The starting design is a 118-residue nanobody that sits against a largely helical surface of an IS116/IS110/IS902 family transposase from Actinomycetes, using all three CDR loops and part of its framework. Every structure and binding change described here is a computational prediction, not an observation.

Target sequence: MQLQDNHQQLRTLANHAAPGLQELPGIGPVAAAIIVCAYSQAGRIRSEAAFAALGGVAPIPASSGNTTRHRLSRAGDRQLNRAFDIIVRTRMISDPTTRTYVARRTAEGMTTRETRRCLKRYVCRSVFRHLQAAA

Starting nanobody: EVQLVESGGGLVQPGGSLRLSCTASGMSGSIYIMGWYRQAPGNQRELAATILSGGGTYYADSVKGRFTISRDKNTVYLQMNSLKPEDTAVYYCHLLLISSSLRFSSYWGQGTQVTVSS

Co-folded model of the target and the binder:
Amino acid sequence: MQLQDNHQQLRTLANHAAPGLQELPGIGPVAAAIIVCAYSQAGRIRSEAAFAALGGVAPIPASSGNTTRHRLSRAGDRQLNRAFDIIVRTRMISDPTTRTYVARRTAEGMTTRETRRCLKRYVCRSVFRHLQAAA
Amino acid sequence: EVQLVESGGGLVQPGGSLRLSCTASGMSGSIYIMGWYRQAPGNQRELAATILSGGGTYYADSVKGRFTISRDKNTVYLQMNSLKPEDTAVYYCHLLLISSSLRFSSYWGQGTQVTVSS
């Protein structure tokens, strides 16, 4: 009677690749699958900085004399960046710790956009540490 | 349209070896997970081996050390060594694709019988 649907299959595969990853706030089966596929790519993800660069969440030097901005690197993995974005948006809605952080940063004068950028870097670091510890 | 074509099953004596292959055609996208599931008579279908598009591999405990999954482009292989009667099952190739819109689709092969018997 065990009909496995696509979500259960994806959850099972992601759990094999990264046990416990889906227990982190805001990480569902699709985001987990994207993360593990990106992390396993080329076997060259050796540092938090390399993973951040792949996900397009590393700070890009923006001072070129006449512009200051942060943008996604063209070399980054668009799907990994979107996975981080989905996780952050989910946490901002439903995670009490994240909501407290957002409230504090807003009171300190940060924009919502700046706050989301900080949260994405935090999520990337947290995910990398989880994946590294499971290896 | 995505198609999975399997081959390599058959009858073999205990201790023998078989190599399964599965070729996926009609794929689009760069994020995919391929693998082999198996289903013995009276049992539920269970994962045997998985390979990620990035190259990572994972195995069920019951086959670790005896089975090796590998991939060459769109073809995945399962090398099965030291086969036991308990490995008798229909083996299904599985492909999971994640599109650029973050939707996913699951595809199954027709199954190939592996029988390990004296």
């Amino acid at each position: 009677m065990q009909l496995q649907d696509n979500h259960q299959q994806l959850r099972t595969l992601a759990n094999h690749a990264a046990p416990g990853l889906q227990e982190l706030p805001g990480i569902g089966p699709v985001a987990a699958a994207i993360i593990v596929c990106a992390y396993s790519q080329a076997g060259r993800i050796r540092s938090e900085a390399a993973f951040a660069a792949l996900g397009g969440v590393a700070p890009i030097p923006a001072s070129s004399g006449n512009t200051t901005r942060h943008r996604l690197s063209r070399a980054g993995d668009r799907q990994l960046n979107r996975a981080f974005d989905i996780i952050v948006r989910t946490r901002m809605i439903s995670d009490p710790t994240t909501r407290t952080y957002v409230a504090r940063r807003t009171a300190e004068g940060m924009t919502t956009r700046e706050t989301r950028r900080c949260l994405k870097r935090y999520v990337c670091r947290s995910v990398f540490r989880h994946l590294q510890a499971a290896a | 349209e995505v198609q999975l074509v399997e081959s390599g099953g058959g009858l073999v004596q205990p201790g023998g070896s078989l190599r399964l292959s599965c070729t996926a055609s009609g794929m689009s996208g760069s994020i995919y997970i391929m693998g082999w599931y198996r289903q013995a008579p009276g049992n539920q279908r269970e994962l045997a081996a998985t390979i990620l598009s990035g190259g990572g591999t994972y195995y069920a405990d019951s086959v670790k050390g005896r089975f090796t999954i590998s991939r060459d482009k769109n073809t995945v292989y399962l090398q099965m060594n030291s086969l036991k009667p308990e490995d008798t099952a229909v083996y299904y190739c599985h492909l999971l694709l994640i599109s650029s819109s973050l939707r996913f689709s699951s595809y199954w092969g027709q199954g190939t019988q592996v029988t390990v018997s004296s």

Numbering runs sequentially along each chain, not by an antibody scheme. The binder's I33, L47 and T50 gather around target L13. In CDR2, L52 rests on target V36 and C37, and Y58 on target H16 and A17. CDR3 lays L96 against target L10, I98 against target I34, and F104 across target N6, H7, L10 and V30.

Trial 1 changes S to Y at position 99 and S to D at position 100; relative to the starting design, predicted binding improves. In CDR3, S99 only grazes target Q79, whereas Y99 makes a backbone hydrogen bond to it. Position 100 gives up its backbone bond to target R82, and binder I98 picks up target A33. Neither mutation can take sole credit, and both enter the running best.

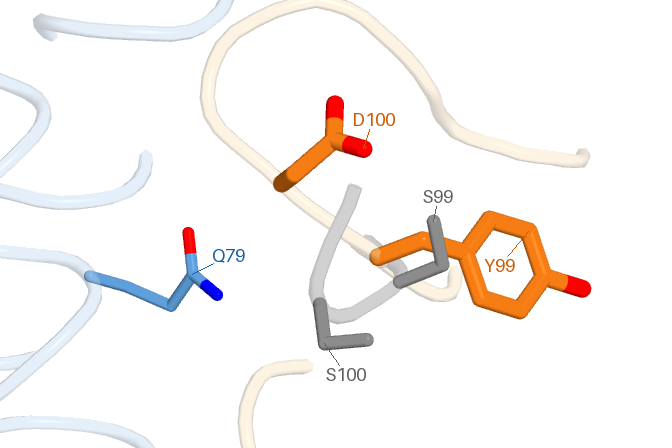
S to Y at 99 and S to D at 100 near target Q79, with the old binder laid onto the new pose, old side chains gray, new ones orange and the target blue. The close-ups each come from a single predicted structure, whose polar contacts are dashed; the description keeps to bonds found in a majority of the models.

Trial 2 swaps G to L at position 54, and against the running best its modelled hold is far looser. This CDR2 glycine lies at the edge of target C37, S40 and Q41, and the leucine variant finds no reliable pose. A branched, greasy side chain may suit this partly polar spot poorly.

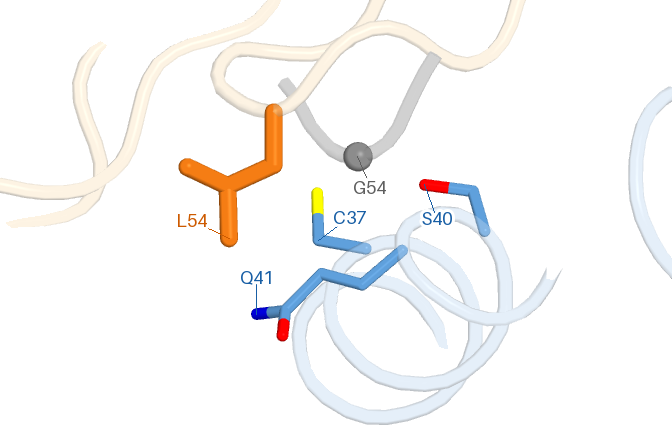
G to L at 54, with target C37, S40 and Q41.

Introduced together in trial 3, I to F at position 33 and I to V at position 98 produce a large loss in predicted binding. Beforehand, I33 in CDR1 brushes target L10, L13, A33 and C37, while I98 leans on target A33 and I34. The variant cannot be placed with confidence. Crowding by the ring or thinner packing by valine could be responsible.

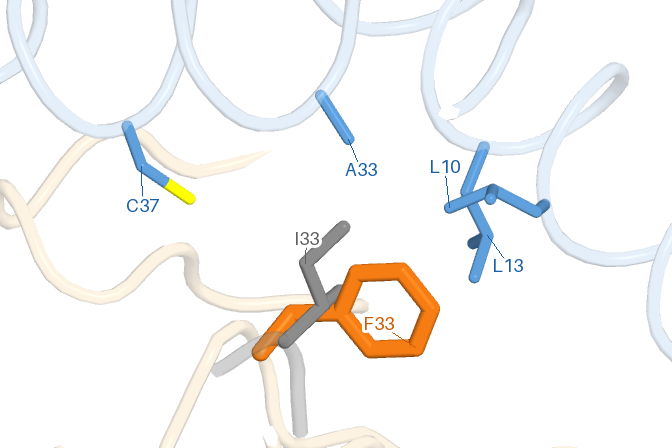
I to F at 33, laid onto the earlier design's pose, with target L10, L13, A33 and C37.

In trial 4, L to F at position 52 strengthens computed binding. Leucine touches target V36, C37 and S40; phenylalanine keeps the first two and trades S40 for L13 and A17. Binder Y58 loses target A17 and I98 loses target A33, but a ring bridging this hydrophobic patch seems to be worth more. F52 is carried forward.

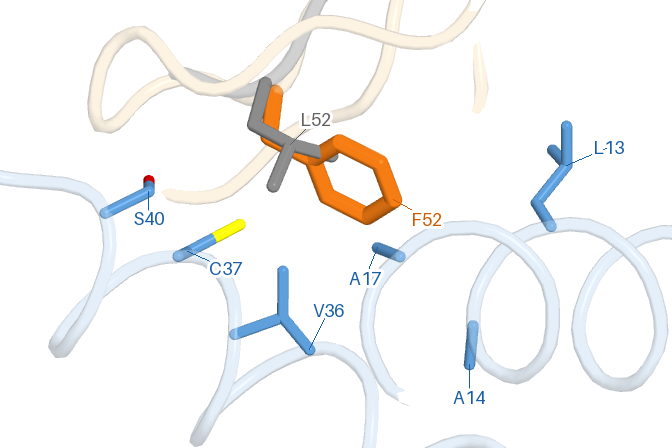
L to F at 52, with target L13, A14, A17, V36, C37 and S40.

Trial 5 pairs G to A at position 56 with F to Y at position 104; predicted binding stays about the same. A56, in CDR2, only skims target V36 and S40. Y104 keeps the old ring's contacts and adds a hydrogen bond to target H7, while the binder's G54 backbone bonds to target S40. The new bonds may only repay the cost of displacing water, and neither mutation is kept.

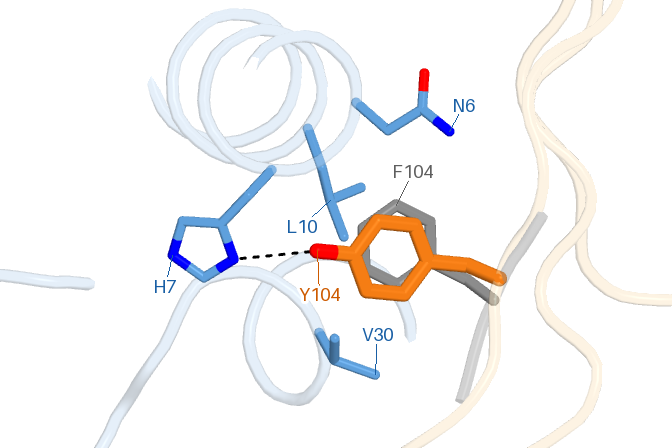
F to Y at 104, with target N6, H7, L10 and V30.

With G to N at position 54 in trial 6, the expected hold is neither firmer nor looser. Where glycine makes scant contact, asparagine hydrogen-bonds to the backbone of target C37 and rests on S40 and Q41. A small polar side chain apparently fits without adding much, so glycine stays.

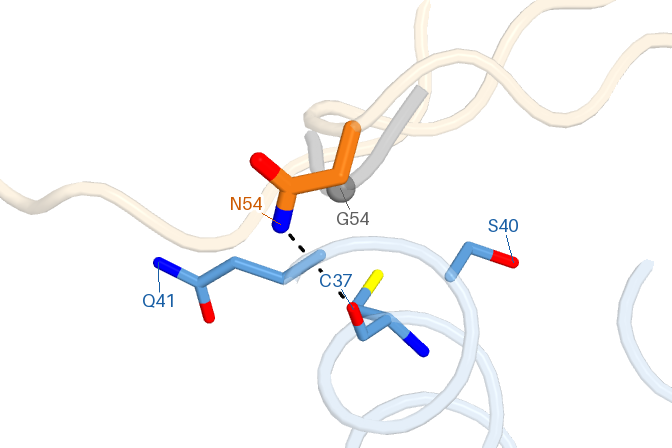
G to N at 54, with target C37, S40 and Q41.

Trial 7 brings in G to Q at position 54 and D to N at position 100, producing a loss in modelled binding. Q54 settles against target C37 and Q41, and binder F52 gains target A33. N100, like the aspartate, hardly meets the target. The cost could lie in the longer side chain at 54 or the missing charge at 100.

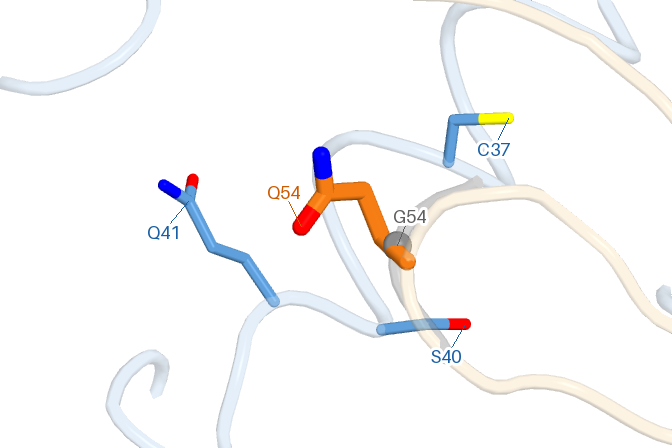
G to Q at 54, with target C37, S40 and Q41.

In trial 8, F to I at position 52 greatly weakens predicted binding. Isoleucine retreats to target V36, C37 and S40, the footprint leucine had, and binder Y58 recovers target A17. Both aliphatic side chains fall short of target L13 and A17, suggesting that the ring's reach is what matters.

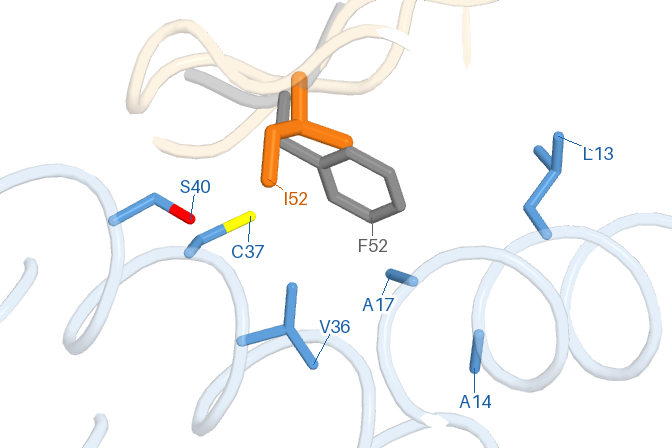
F to I at 52, with target L13, A14, A17, V36, C37 and S40.

Trial 9 combines G to N at position 54 with Y to N at position 99; computed binding deteriorates. N54 bonds to the backbone of target V36 and C37, binder D100 gains a backbone bond to target R82, and binder L102 meets target R82 and I86. Since N54 alone is neutral, suspicion falls on losing Y99. The contacts don't explain why, as either residue at 99 only grazes target Q79 in this comparison.

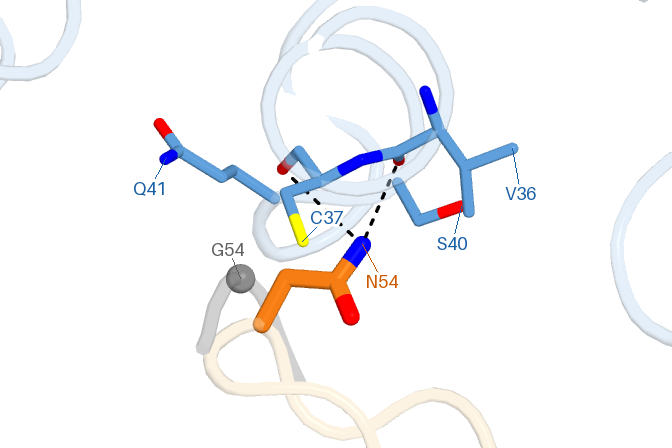
G to N at 54, with target V36, C37, S40 and Q41.

Trial 10 changes Y to W at position 32, and the predicted hold is much like that of the running best. Either ring at this CDR1 position has only a glancing contact with target C37, so the extra surface probably goes unused. Y32 remains.

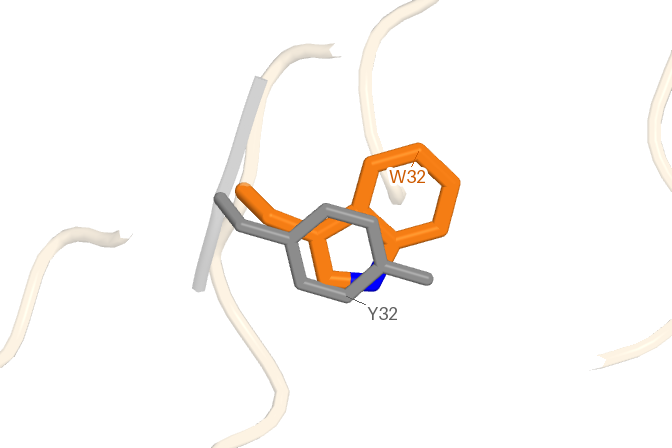
Y to W at 32, with no target residue close enough to draw.

Introduced in trial 11, F to K at position 52 produces a large loss in expected binding. The ring's packing against target L13, A17, V36 and C37 gives way to an uncertain pose. Lysine is long, but burying its charge on this nonpolar patch is likely to be costly.

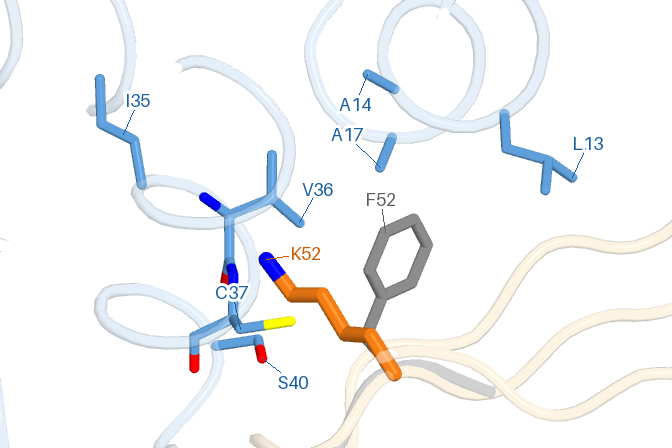
F to K at 52, laid onto the earlier design's pose, with target residues including L13, A17, V36 and C37.

In trial 12, G to F at position 56 strengthens modelled binding. Glycine just brushes target S40, whereas phenylalanine lies against target H16 and A17. The binder's G54 backbone also bonds to target S40, but that bond appears in trial 5 with no net gain, so the ring's packing is the likelier cause. F56 joins the running best.

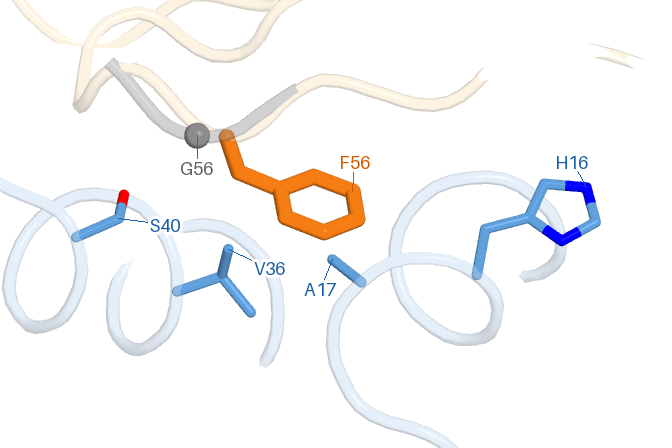
G to F at 56, with target H16, A17, V36 and S40.

Trial 13 takes Y to F at position 32; predicted binding is essentially unchanged. With or without its hydroxyl, the ring scarcely reaches target C37, which again suggests a peripheral position. The mutation is not kept.

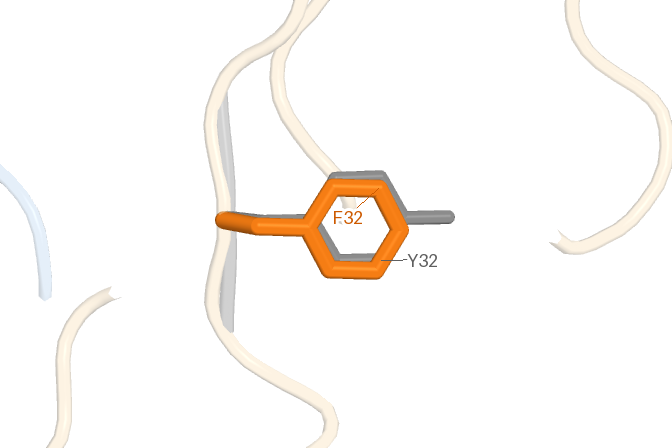
Y to F at 32, with no target residue close enough to draw.

With I to G at position 33 in trial 14, the computed hold is far looser. I33 presses on target L13 in the running best, and without it no dependable pose emerges. Glycine probably leaves a hydrophobic gap and may also loosen the local backbone.

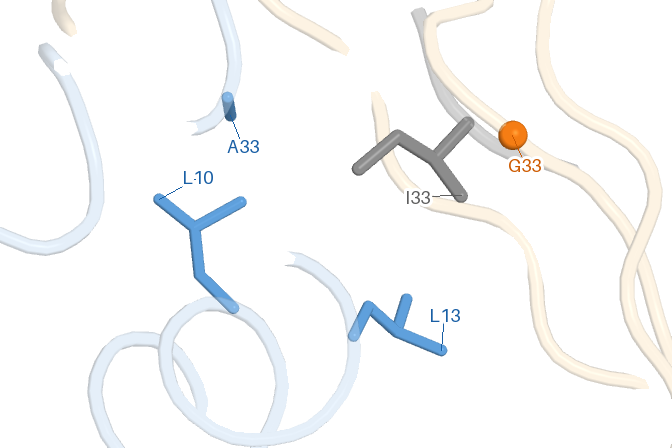
I to G at 33, with target L10, L13 and A33.

Trial 15 introduces G to H at position 54 and Y to P at position 58, producing a large loss in predicted binding. H54 contacts target C37, S40 and Q41 but lacks glycine's backbone hydrogen bonds to the latter two. P58 still touches target H16, yet binder F56 loses that contact, while framework W108 gains target Q9. Either mutation could be distorting CDR2.

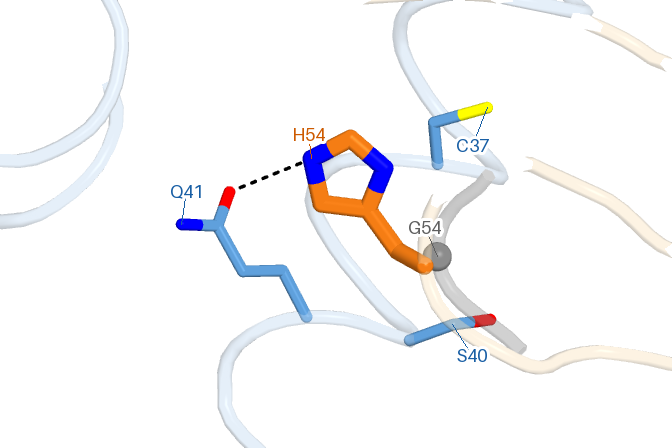
G to H at 54, with target C37, S40 and Q41.

In trial 16, L to I at position 102 leaves modelled binding about as it is. Both side chains only skim target V30, so the branching of this CDR3 residue seems to matter little, and leucine stays.

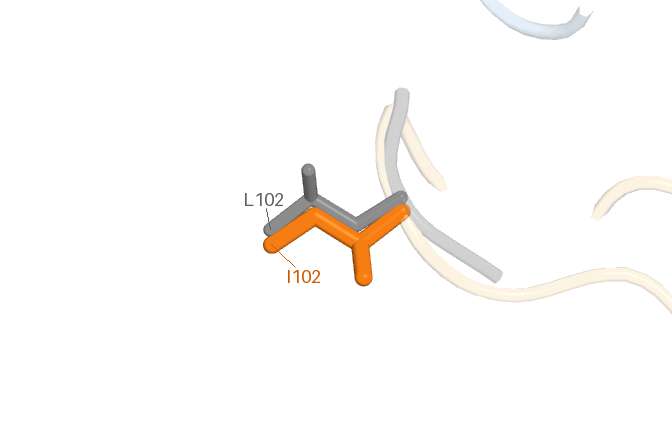
L to I at 102, with no target residue close enough to draw.

The overall best is the design from trial 12, carrying L to F at 52, G to F at 56, S to Y at 99 and S to D at 100. It is predicted to bind far better than the start, with moderate confidence in the modelled interface.

Final nanobody: EVQLVESGGGLVQPGGSLRLSCTASGMSGSIYIMGWYRQAPGNQRELAATIFSGGFTYYADSVKGRFTISRDKNTVYLQMNSLKPEDTAVYYCHLLLIYDSLRFSSYWGQGTQVTVSS

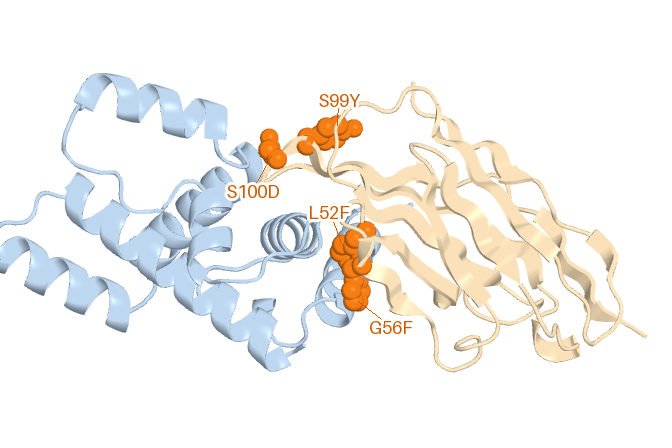
The whole final complex, with the target pale blue, the binder pale orange and the side chains that differ from the start as orange spheres.

On this target, the predictions favor hydrophobic cover of the helices, especially by aromatic rings in CDR2. Binder F52 spans target L13, A17, V36 and C37, and F56 covers target H16 and A17, with Y58 alongside. They also favor keeping the binder's aliphatic I33 on target L13. In CDR3, L96, I98 and F104 supply further packing, though none is tested alone. Y99 with D100 is preferred to two serines, and tyrosine appears preferable to asparagine at 99.

Binder position 54 does best with glycine or asparagine, as every variant with something larger there is predicted to bind less well. The predictions also disfavor isoleucine or lysine at 52, glycine at 33, and the pairs F33 with V98 and H54 with P58. Conservative swaps at the peripheral positions 32 and 102 bring no expected gain, and an extra hydrogen bond is no guarantee of one.